What might make a nanobody a stronger predicted binder of the AHSA1-like domain protein from Actinoplanes?

Target, the Activator of Hsp90 ATPase homologue 1/2-like C-terminal domain-containing protein from Actinoplanes (possibly just one domain of it): MGFPDRIERTLELTHSPERVWQALTTADGLGTWFGNSAEVDLRVGGQAVLTWTSGDKATLTIERLEEPLVFGYTWSLNGLPPEDPRRTYVEFTLTPSAAGTTLTMVESGFAQLPDDQHKTAFGGNTSGWTSELGELVEYLDGNS
Binder, the starting nanobody: EVQLVESGGGLVQAGGSLRLSCVASGITLDNYMLAWYRQPPGNERDWVATIFPVSSMYADSVKGRFTVSRDNAKNTLYLQMNSLEPEDTATYYCWDSRADIWGQGTLVTVSS

Computed backbone of the complex, before any changes:
Amino acid sequence: MGFPDRIERTLELTHSPERVWQALTTADGLGTWFGNSAEVDLRVGGQAVLTWTSGDKATLTIERLEEPLVFGYTWSLNGLPPEDPRRTYVEFTLTPSAAGTTLTMVESGFAQLPDDQHKTAFGGNTSGWTSELGELVEYLDGNS
Amino acid sequence: EVQLVESGGGLVQAGGSLRLSCVASGITLDNYMLAWYRQPPGNERDWVATIFPVSSMYADSVKGRFTVSRDNAKNTLYLQMNSLEPEDTATYYCWDSRADIWGQGTLVTVSS
């Protein structure tokens, strides 16, 4: 139970790394596939603020920005008190492939949480990533 | 193949300072999430600090006293521990989530 957990997903995409990069890092992309709207200050130390029609918000703090290959950020987890300092780290890596791009997403840091919160956060984000990465593919395919 | 080696532990009086090091081989530590944990005698392993590419986080019990940092050129993670208290007595471990491995630990004993 003291070991950190992580979520890893790998997608084979038929779009170039540059096109996928734009989907991950622009207000149009993030506000379509991820949230319902987004504001983006695209720089290391900058923030992307995602808003859903429910009124929920997520703030991504950009940690790594190596265009068009590596995009990394921290964010808080739903269900924790607002004052809780704990964050997970999400990193997208884009590797050119024969068909387009291999995208790898890793979210790490769940071991920082107490056991019961750990399981809930990991399970929720696992389901969330399955859904959101599906929307990313739809966004890319729709906007070619 | 991947190894993490902690060092810098020892005996120190309350109020003193120590700097722990964690040297990695077989993996590059740069631009990644790394953490320090500690295991007090007879207790479970506790989270101490996490470093991300440009930010860091600390457990409430060490905030303001401990500082995590890294030197990518030396492939080394550091933990600067100041104002040590007897409650800080523990074996300290570094951990890399990508490889899911722990080092052997370095013992810190804080005497009153």

Numbering is sequential along each chain, not an antibody scheme. Everything here is computed, not measured: the structures are predicted, and each replacement's effect is inferred from how well a structure prediction model rates the interface.

The site on the target is mixed. Strands supply R6, E63, R64, T74, Y89, E91, V106 and S108, loops add D5, V44, P85, R86, R87 and G109, and a helix brings A111 and Q112. So a binder meets a few acidic residues, E63 among them, several arginines, an aromatic ring at Y89 and polar side chains at S108 and Q112. In the starting model, the nanobody covers this mostly with CDR1 and CDR2. Each mutant below is compared with the parent sequence, meaning the best design so far.

The first mutant is F52I, in CDR2. It may render the binder less potent at binding the target than the parent sequence. F52 lies against target residues E63, T74, R87 and Y89, while the model can't settle on a position for I52. My inference is that isoleucine, lacking an aromatic ring, fills this mixed pocket less well. The parent keeps F52.

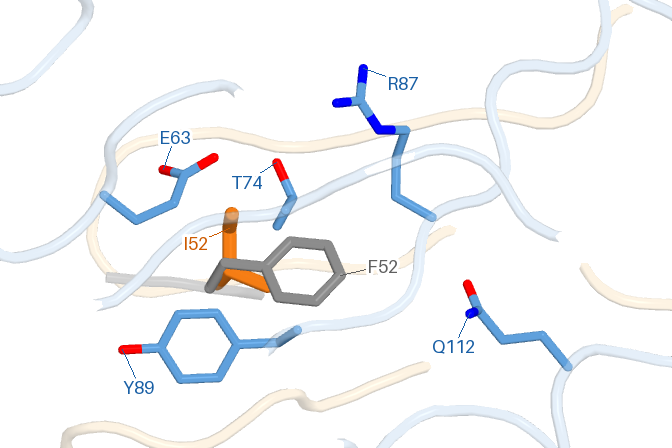
Close-up of F52I, with the old side chain gray, the new one orange and target residues E63, T74, R87, Y89 and Q112 blue. These views use one predicted model apiece and draw its polar contacts as dashes; some don't hold up in repeat predictions, and the text doesn't count them.

Next come N31V and M33N together, both in CDR1. Against the parent sequence, the pair likely loses on binding. N31 rests on the target's R64, and M33 touches Y89, S108, G109 and Q112; neither new side chain is placed reliably. Valine gives up polarity next to a charged arginine, which may hurt, but the pair can't be split into separate effects. Neither replacement is kept.

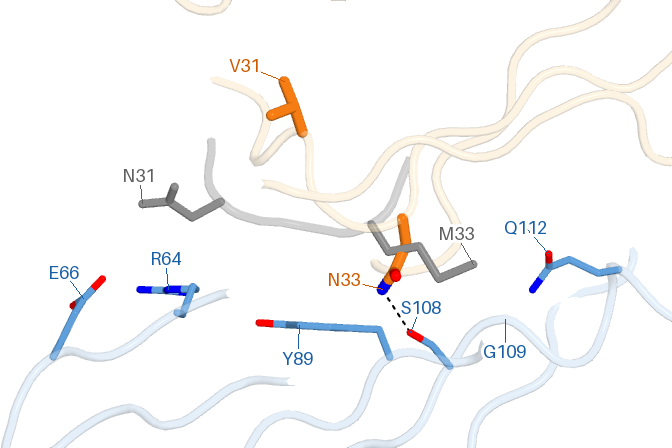
Close-up of N31V and M33N with target residues R64, E66, Y89, S108, G109 and Q112.

Now M33L in CDR1 plus V54A in CDR2. With both in place, the binder appears to outbind the parent sequence. The contacts don't really say why: L33 only grazes S108 and G109, fewer neighbors than M33 has, and A54 gives up V44. A54 does keep its backbone hydrogen bond to the target's E63 and still lies against that residue, so the smaller side chain may simply fit more easily there. Both replacements go into the parent sequence.

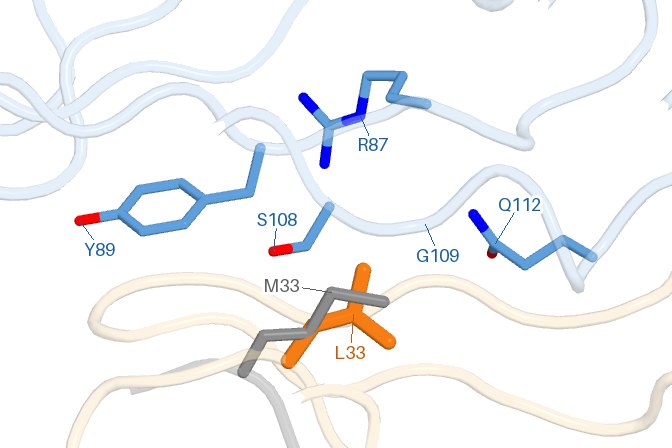
Close-up of M33L with target residues R87, Y89, S108, G109 and Q112.

The next mutant combines N31L and M57W. Where these are made, the binder's predicted affinity slips. That's surprising on paper. L31 still lies against the target's R64, and W57 keeps M57's contacts with P85, R86 and R87 while adding T74 and a hydrogen bond to Q112. The contact list doesn't explain the loss; tryptophan's bulk may carry a cost it doesn't show. The parent keeps N31 and M57.

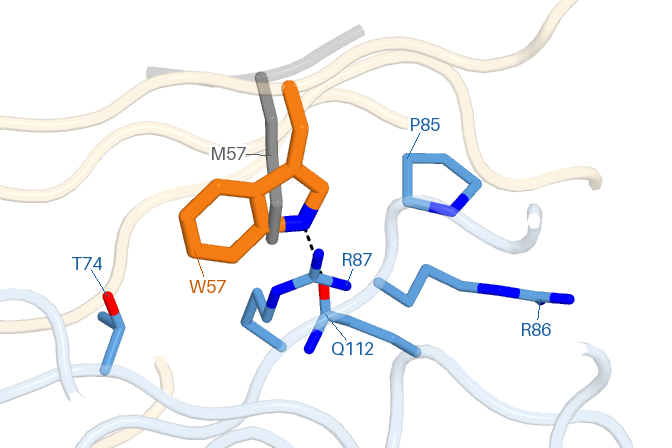
Close-up of M57W with target residues T74, P85, R86, R87 and Q112.

T50H and A54H, both in CDR2, come as a pair. Relative to the parent sequence, this mutant is predicted to bind far worse. T50 makes a hydrogen bond to the target's Q112, and A54 sits at E63 with its backbone bonded there. Neither histidine gets a dependable position. Histidine is much larger than either residue it replaces, so crowding is a fair guess, though the share of each is unknown. Both are dropped.

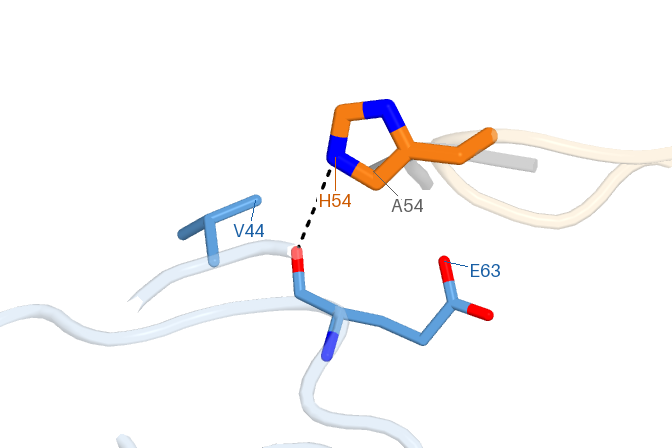
Close-up of A54H with target residues V44 and E63.

Change: Y32R in CDR1 plus P53V in CDR2. Effect on the binder's predicted hold on the target: much looser. In this parent, Y32 has no steady contact with the target, while P53 touches E63 and Y89. Once both are replaced, neither residue can be placed with confidence. An extra positive charge facing a surface that already carries several arginines may be part of the trouble, but P53V could matter just as much. The parent stays as it is.

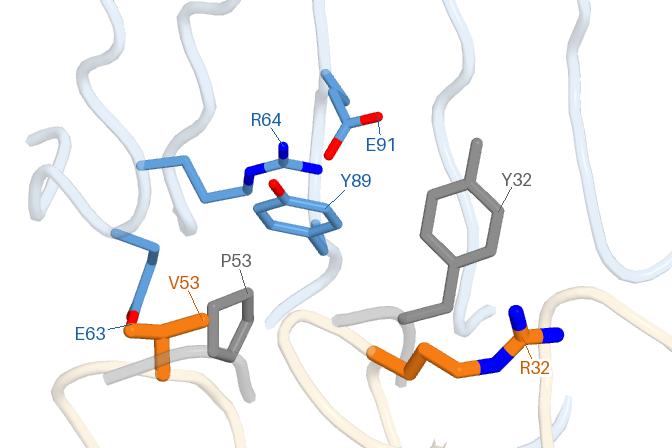
Close-up of Y32R and P53V with target residues E63, R64, Y89 and E91.

N31T and M57I come next, as a pair. They may render the binder more potent at binding the target than the parent sequence. T31 makes a hydrogen bond to the target's R64, where N31 only lay against it. I57 stays on P85 and R86 but lets go of R87. A short polar side chain suits the neighborhood of an arginine, which may help, though the gain belongs to the pair. Both replacements are carried forward.

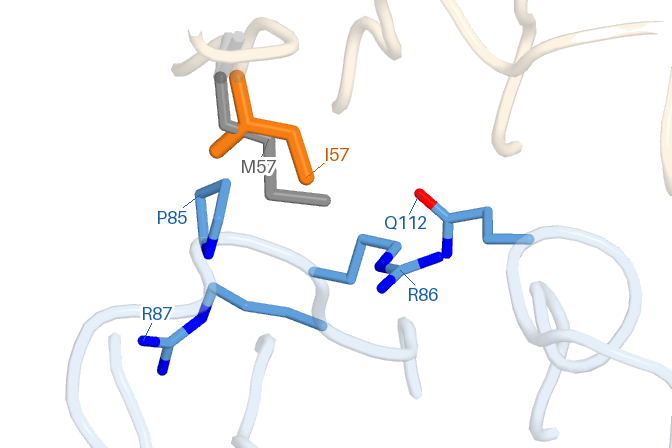
Close-up of M57I with target residues P85, R86, R87 and Q112.

L33D is a single replacement in CDR1. Against the parent sequence, it likely wins on binding, and by a large margin. L33 makes only loose contact with the target's Y89, S108, G109 and Q112. D33 settles against Y89 and S108 and hydrogen-bonds to S108, which leucine's side chain can't do; that's the likeliest reason for the gain. Elsewhere, the binder's Y37 now reaches A111 and Q112, and W47 hydrogen-bonds to Q112, while T50 loses its packing on Q112 and W95 its packing on D5. D33 joins the parent sequence.

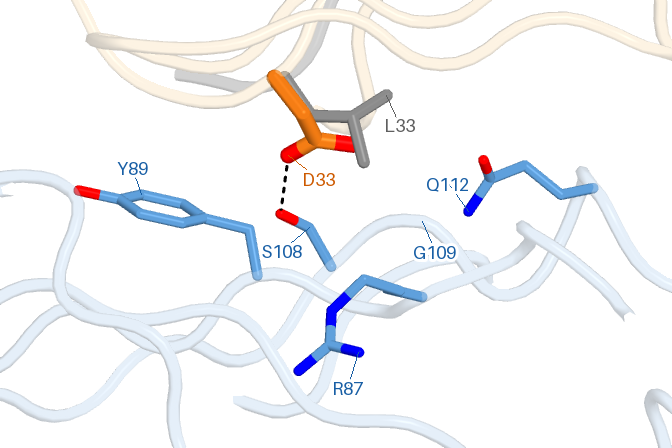
Close-up of L33D with target residues R87, Y89, S108, G109 and Q112.

This one pairs D33V in CDR1 with I101L in CDR3. With both in place, the binder appears to underperform the parent sequence. V33 still touches the target's Y89 but loses S108 altogether, hydrogen bond included, as you'd expect of a side chain with no polar group. Position 101 has no steady target contact before or after. Y32 picks up R64, but W47 loses its hydrogen bond to Q112 and W95 its bond to D5. D33 and I101 stay.

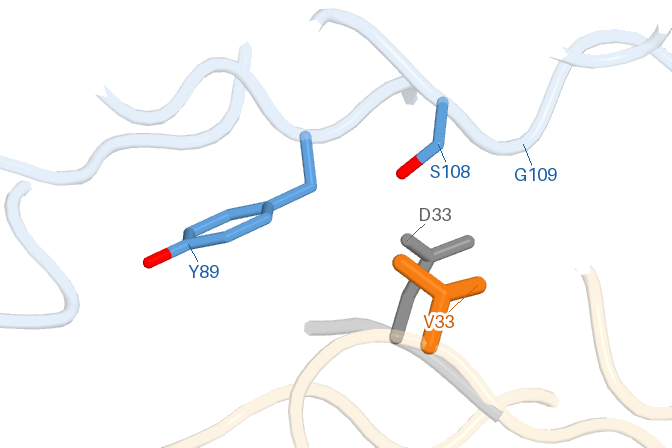
Close-up of D33V with target residues Y89, S108 and G109.

S55T is a single replacement in CDR2. Where it's made, the binder's predicted affinity slips. Locally nothing is lost: T55 keeps both the backbone and the side-chain hydrogen bond to the target's E63, and packs against it too. But D33 loses its packing on S108, and W95 swaps its hydrogen bond to D5 for plain packing. Threonine's extra methyl group may force a small shift that is paid for elsewhere. S55 stays.

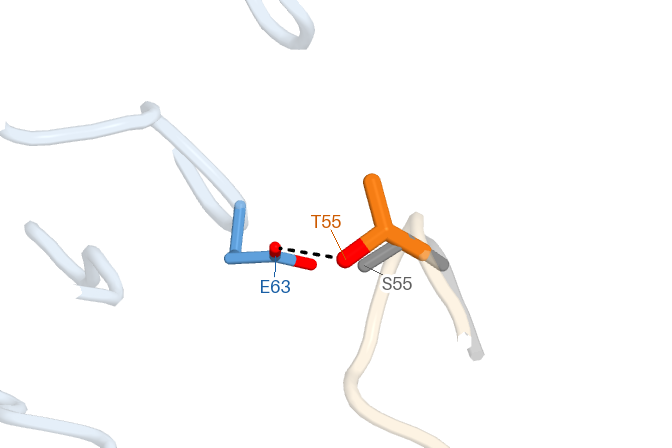
Close-up of S55T with target residue E63.

F52L comes with I101V. Relative to the parent sequence, this mutant is predicted to bind far worse. L52 holds on to the target's E63, T74 and Y89 but loses R87, and leucine has no aromatic ring to offer that arginine. Further off, W47 and T50 lose their hydrogen bonds to Q112, and D33 its packing on S108. V101, like I101, has no steady contact, so position 52 is the likelier culprit, though the two aren't separated. Neither is kept.

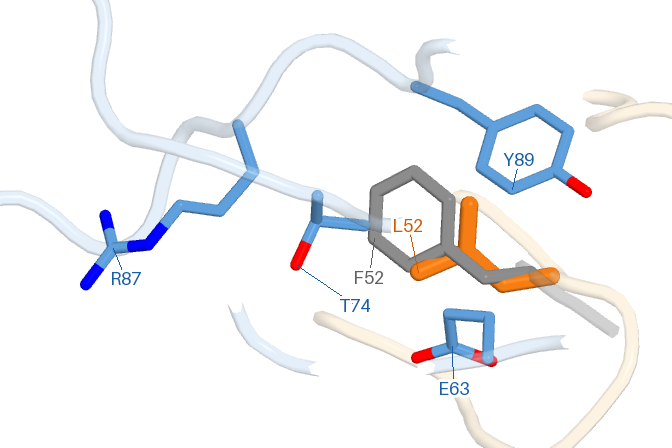
Close-up of F52L with target residues E63, T74, R87 and Y89.

Change: Y32F plus F52K. Effect on the binder's predicted hold on the target: much looser. In the current parent, Y32 lies against the target's Y89, E91 and V106, and F52 covers its usual four residues. Neither replacement is placed reliably. Lysine gives up the ring and brings a positive charge close to R87, a plausible source of trouble; what Y32F does by itself can't be told. Both are dropped.

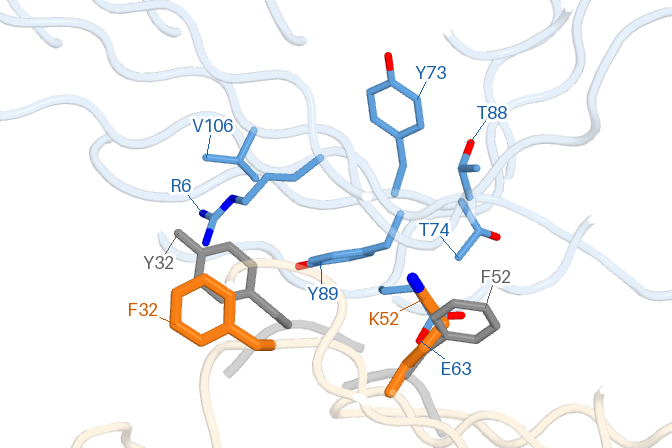
Y32F and F52K laid onto the earlier design's pose, with target residues R6, E63, Y73, T74, T88, Y89 and V106.

F52G is tried alone. It may render the binder far less potent at binding the target than the parent sequence. Glycine has no side chain to cover the target's E63, T74, R87 and Y89, and the model no longer finds a trustworthy position for the residue. With nothing else changed, the predicted loss belongs to this position. F52 stays.

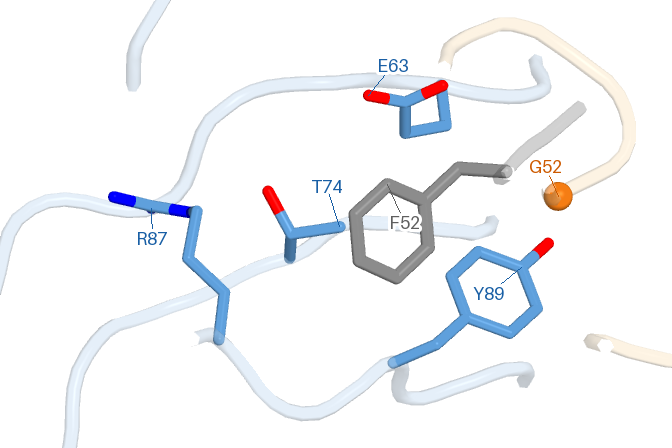
F52G laid onto the earlier design's pose, with target residues E63, T74, R87 and Y89.

A54G and S55T sit side by side in CDR2. Against the parent sequence, the pair likely loses on binding, and heavily. A54 and S55 both hold the target's E63, each through a backbone hydrogen bond, and neither replacement keeps a clear position. S55T alone is predicted to cost less than this, so A54G may add harm of its own, perhaps because glycine makes the loop more flexible. The parent keeps A54 and S55.

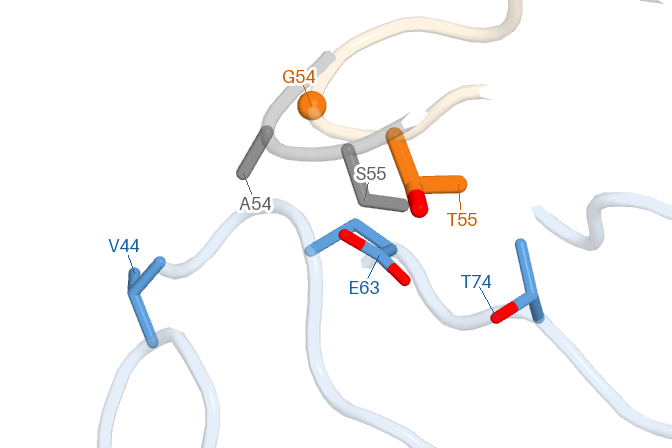
Close-up of A54G and S55T with target residues V44, E63 and T74.

T31Q in CDR1 is paired with I101F in CDR3. With both in place, the binder appears to match the parent sequence. T31 makes only light contact with the target's R64 here; Q31, longer and still polar, both packs against it and hydrogen-bonds to it. F101 has no steady contact, and W47 loses its hydrogen bond to Q112, which may offset the gain. The parent sequence is left unchanged.

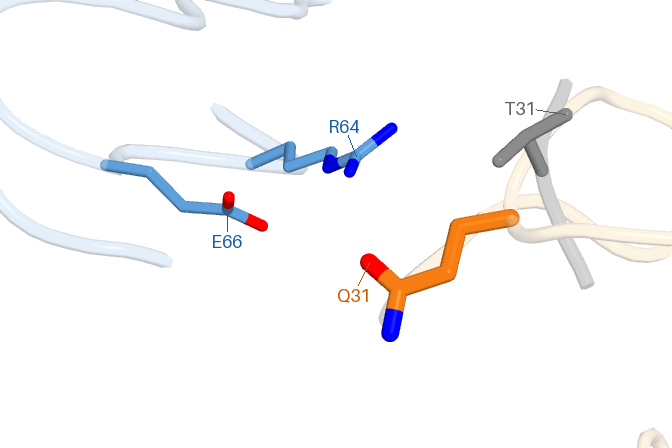
Close-up of T31Q with target residues R64 and E66.

Y32N and F52M come together. Where they're made, the binder's predicted affinity drops sharply. Y32 and F52 both lie against the target's Y89, among other residues, and neither new side chain gets a reliable position. Two aromatic rings disappear at once, which probably matters, but the pair doesn't say which counts for more. Y32 and F52 stay.

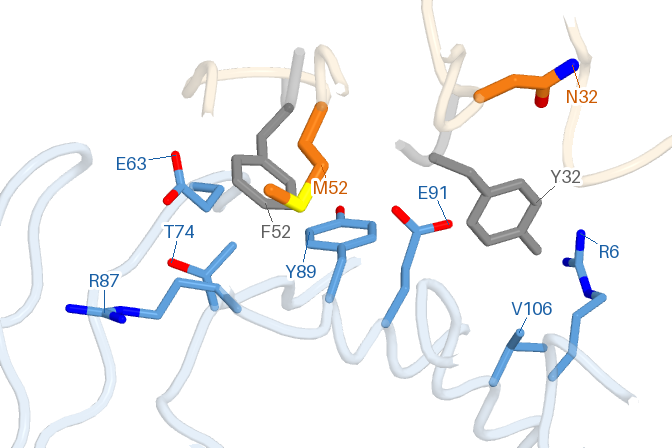
Close-up of Y32N and F52M with target residues R6, E63, T74, R87, Y89, E91 and V106.

S55R in CDR2 comes with S97N in CDR3. Relative to the parent sequence, this mutant is predicted to be the weaker binder. That's despite a longer local contact list: R55 forms a salt bridge with the target's E63 and a hydrogen bond to T74, and N97 adds S108 to S97's contacts with D5 and R6, with hydrogen bonds to R6 and S108. But R55 also sits near R87, and that like charge may cost something. I57 loses P85 as well. Neither is kept.

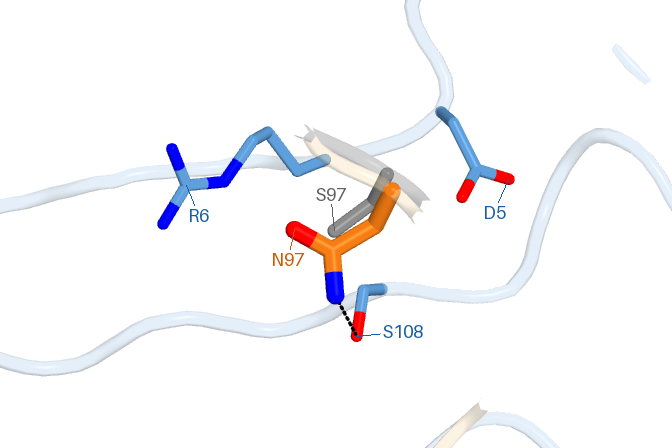
Close-up of S97N with target residues D5, R6 and S108.

That leaves the L33D mutant as the overall best. It differs from the starting nanobody by N31T, M33D, V54A and M57I, and is predicted to bind far better, with a confidently modelled interface.

Best design: EVQLVESGGGLVQAGGSLRLSCVASGITLDTYDLAWYRQPPGNERDWVATIFPASSIYADSVKGRFTVSRDNAKNTLYLQMNSLEPEDTATYYCWDSRADIWGQGTLVTVSS

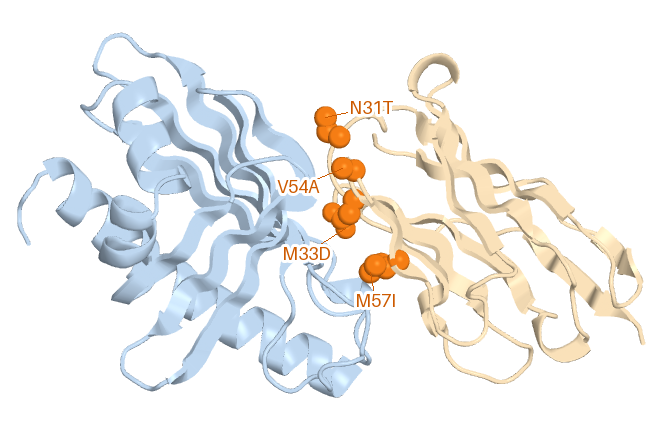
The whole final complex, with the target pale blue, the binder pale orange and the side chains that differ from the start shown as orange spheres.

So what does this target want from a binder? The predictions favor phenylalanine at 52, against E63, T74, R87 and Y89. Glycine alone fails badly there, isoleucine alone does worse, and leucine, lysine and methionine all sit in losing pairs. At 33 they favor aspartate, which can hydrogen-bond to S108. Leucine is clearly weaker, and valine and asparagine appear only in losing pairs.

Around E63, they favor small side chains: serine at 55, since threonine alone is worse, and probably alanine at 54, where histidine and glycine were tried only in combination. At 57, a compact aliphatic side chain against P85 and R86 looks better than tryptophan, again judged from pairs. Position 31, facing R64, seems to accept threonine or glutamine, while the greasy valine and leucine come only in losing pairs. Tyrosine at 32, proline at 53 and threonine at 50 are best left alone, though none was tested singly. Position 101 has no steady contact, and nothing tried there comes with a gain.

What the predictions advise against is losing the ring at 52 and, with less certainty because the evidence comes from pairs, extra positive charge near the target's arginines and bulk at 54. And don't just count contacts: W57, T55 and R55 all gain some, yet each sits in a mutant with a weaker predicted hold on the target.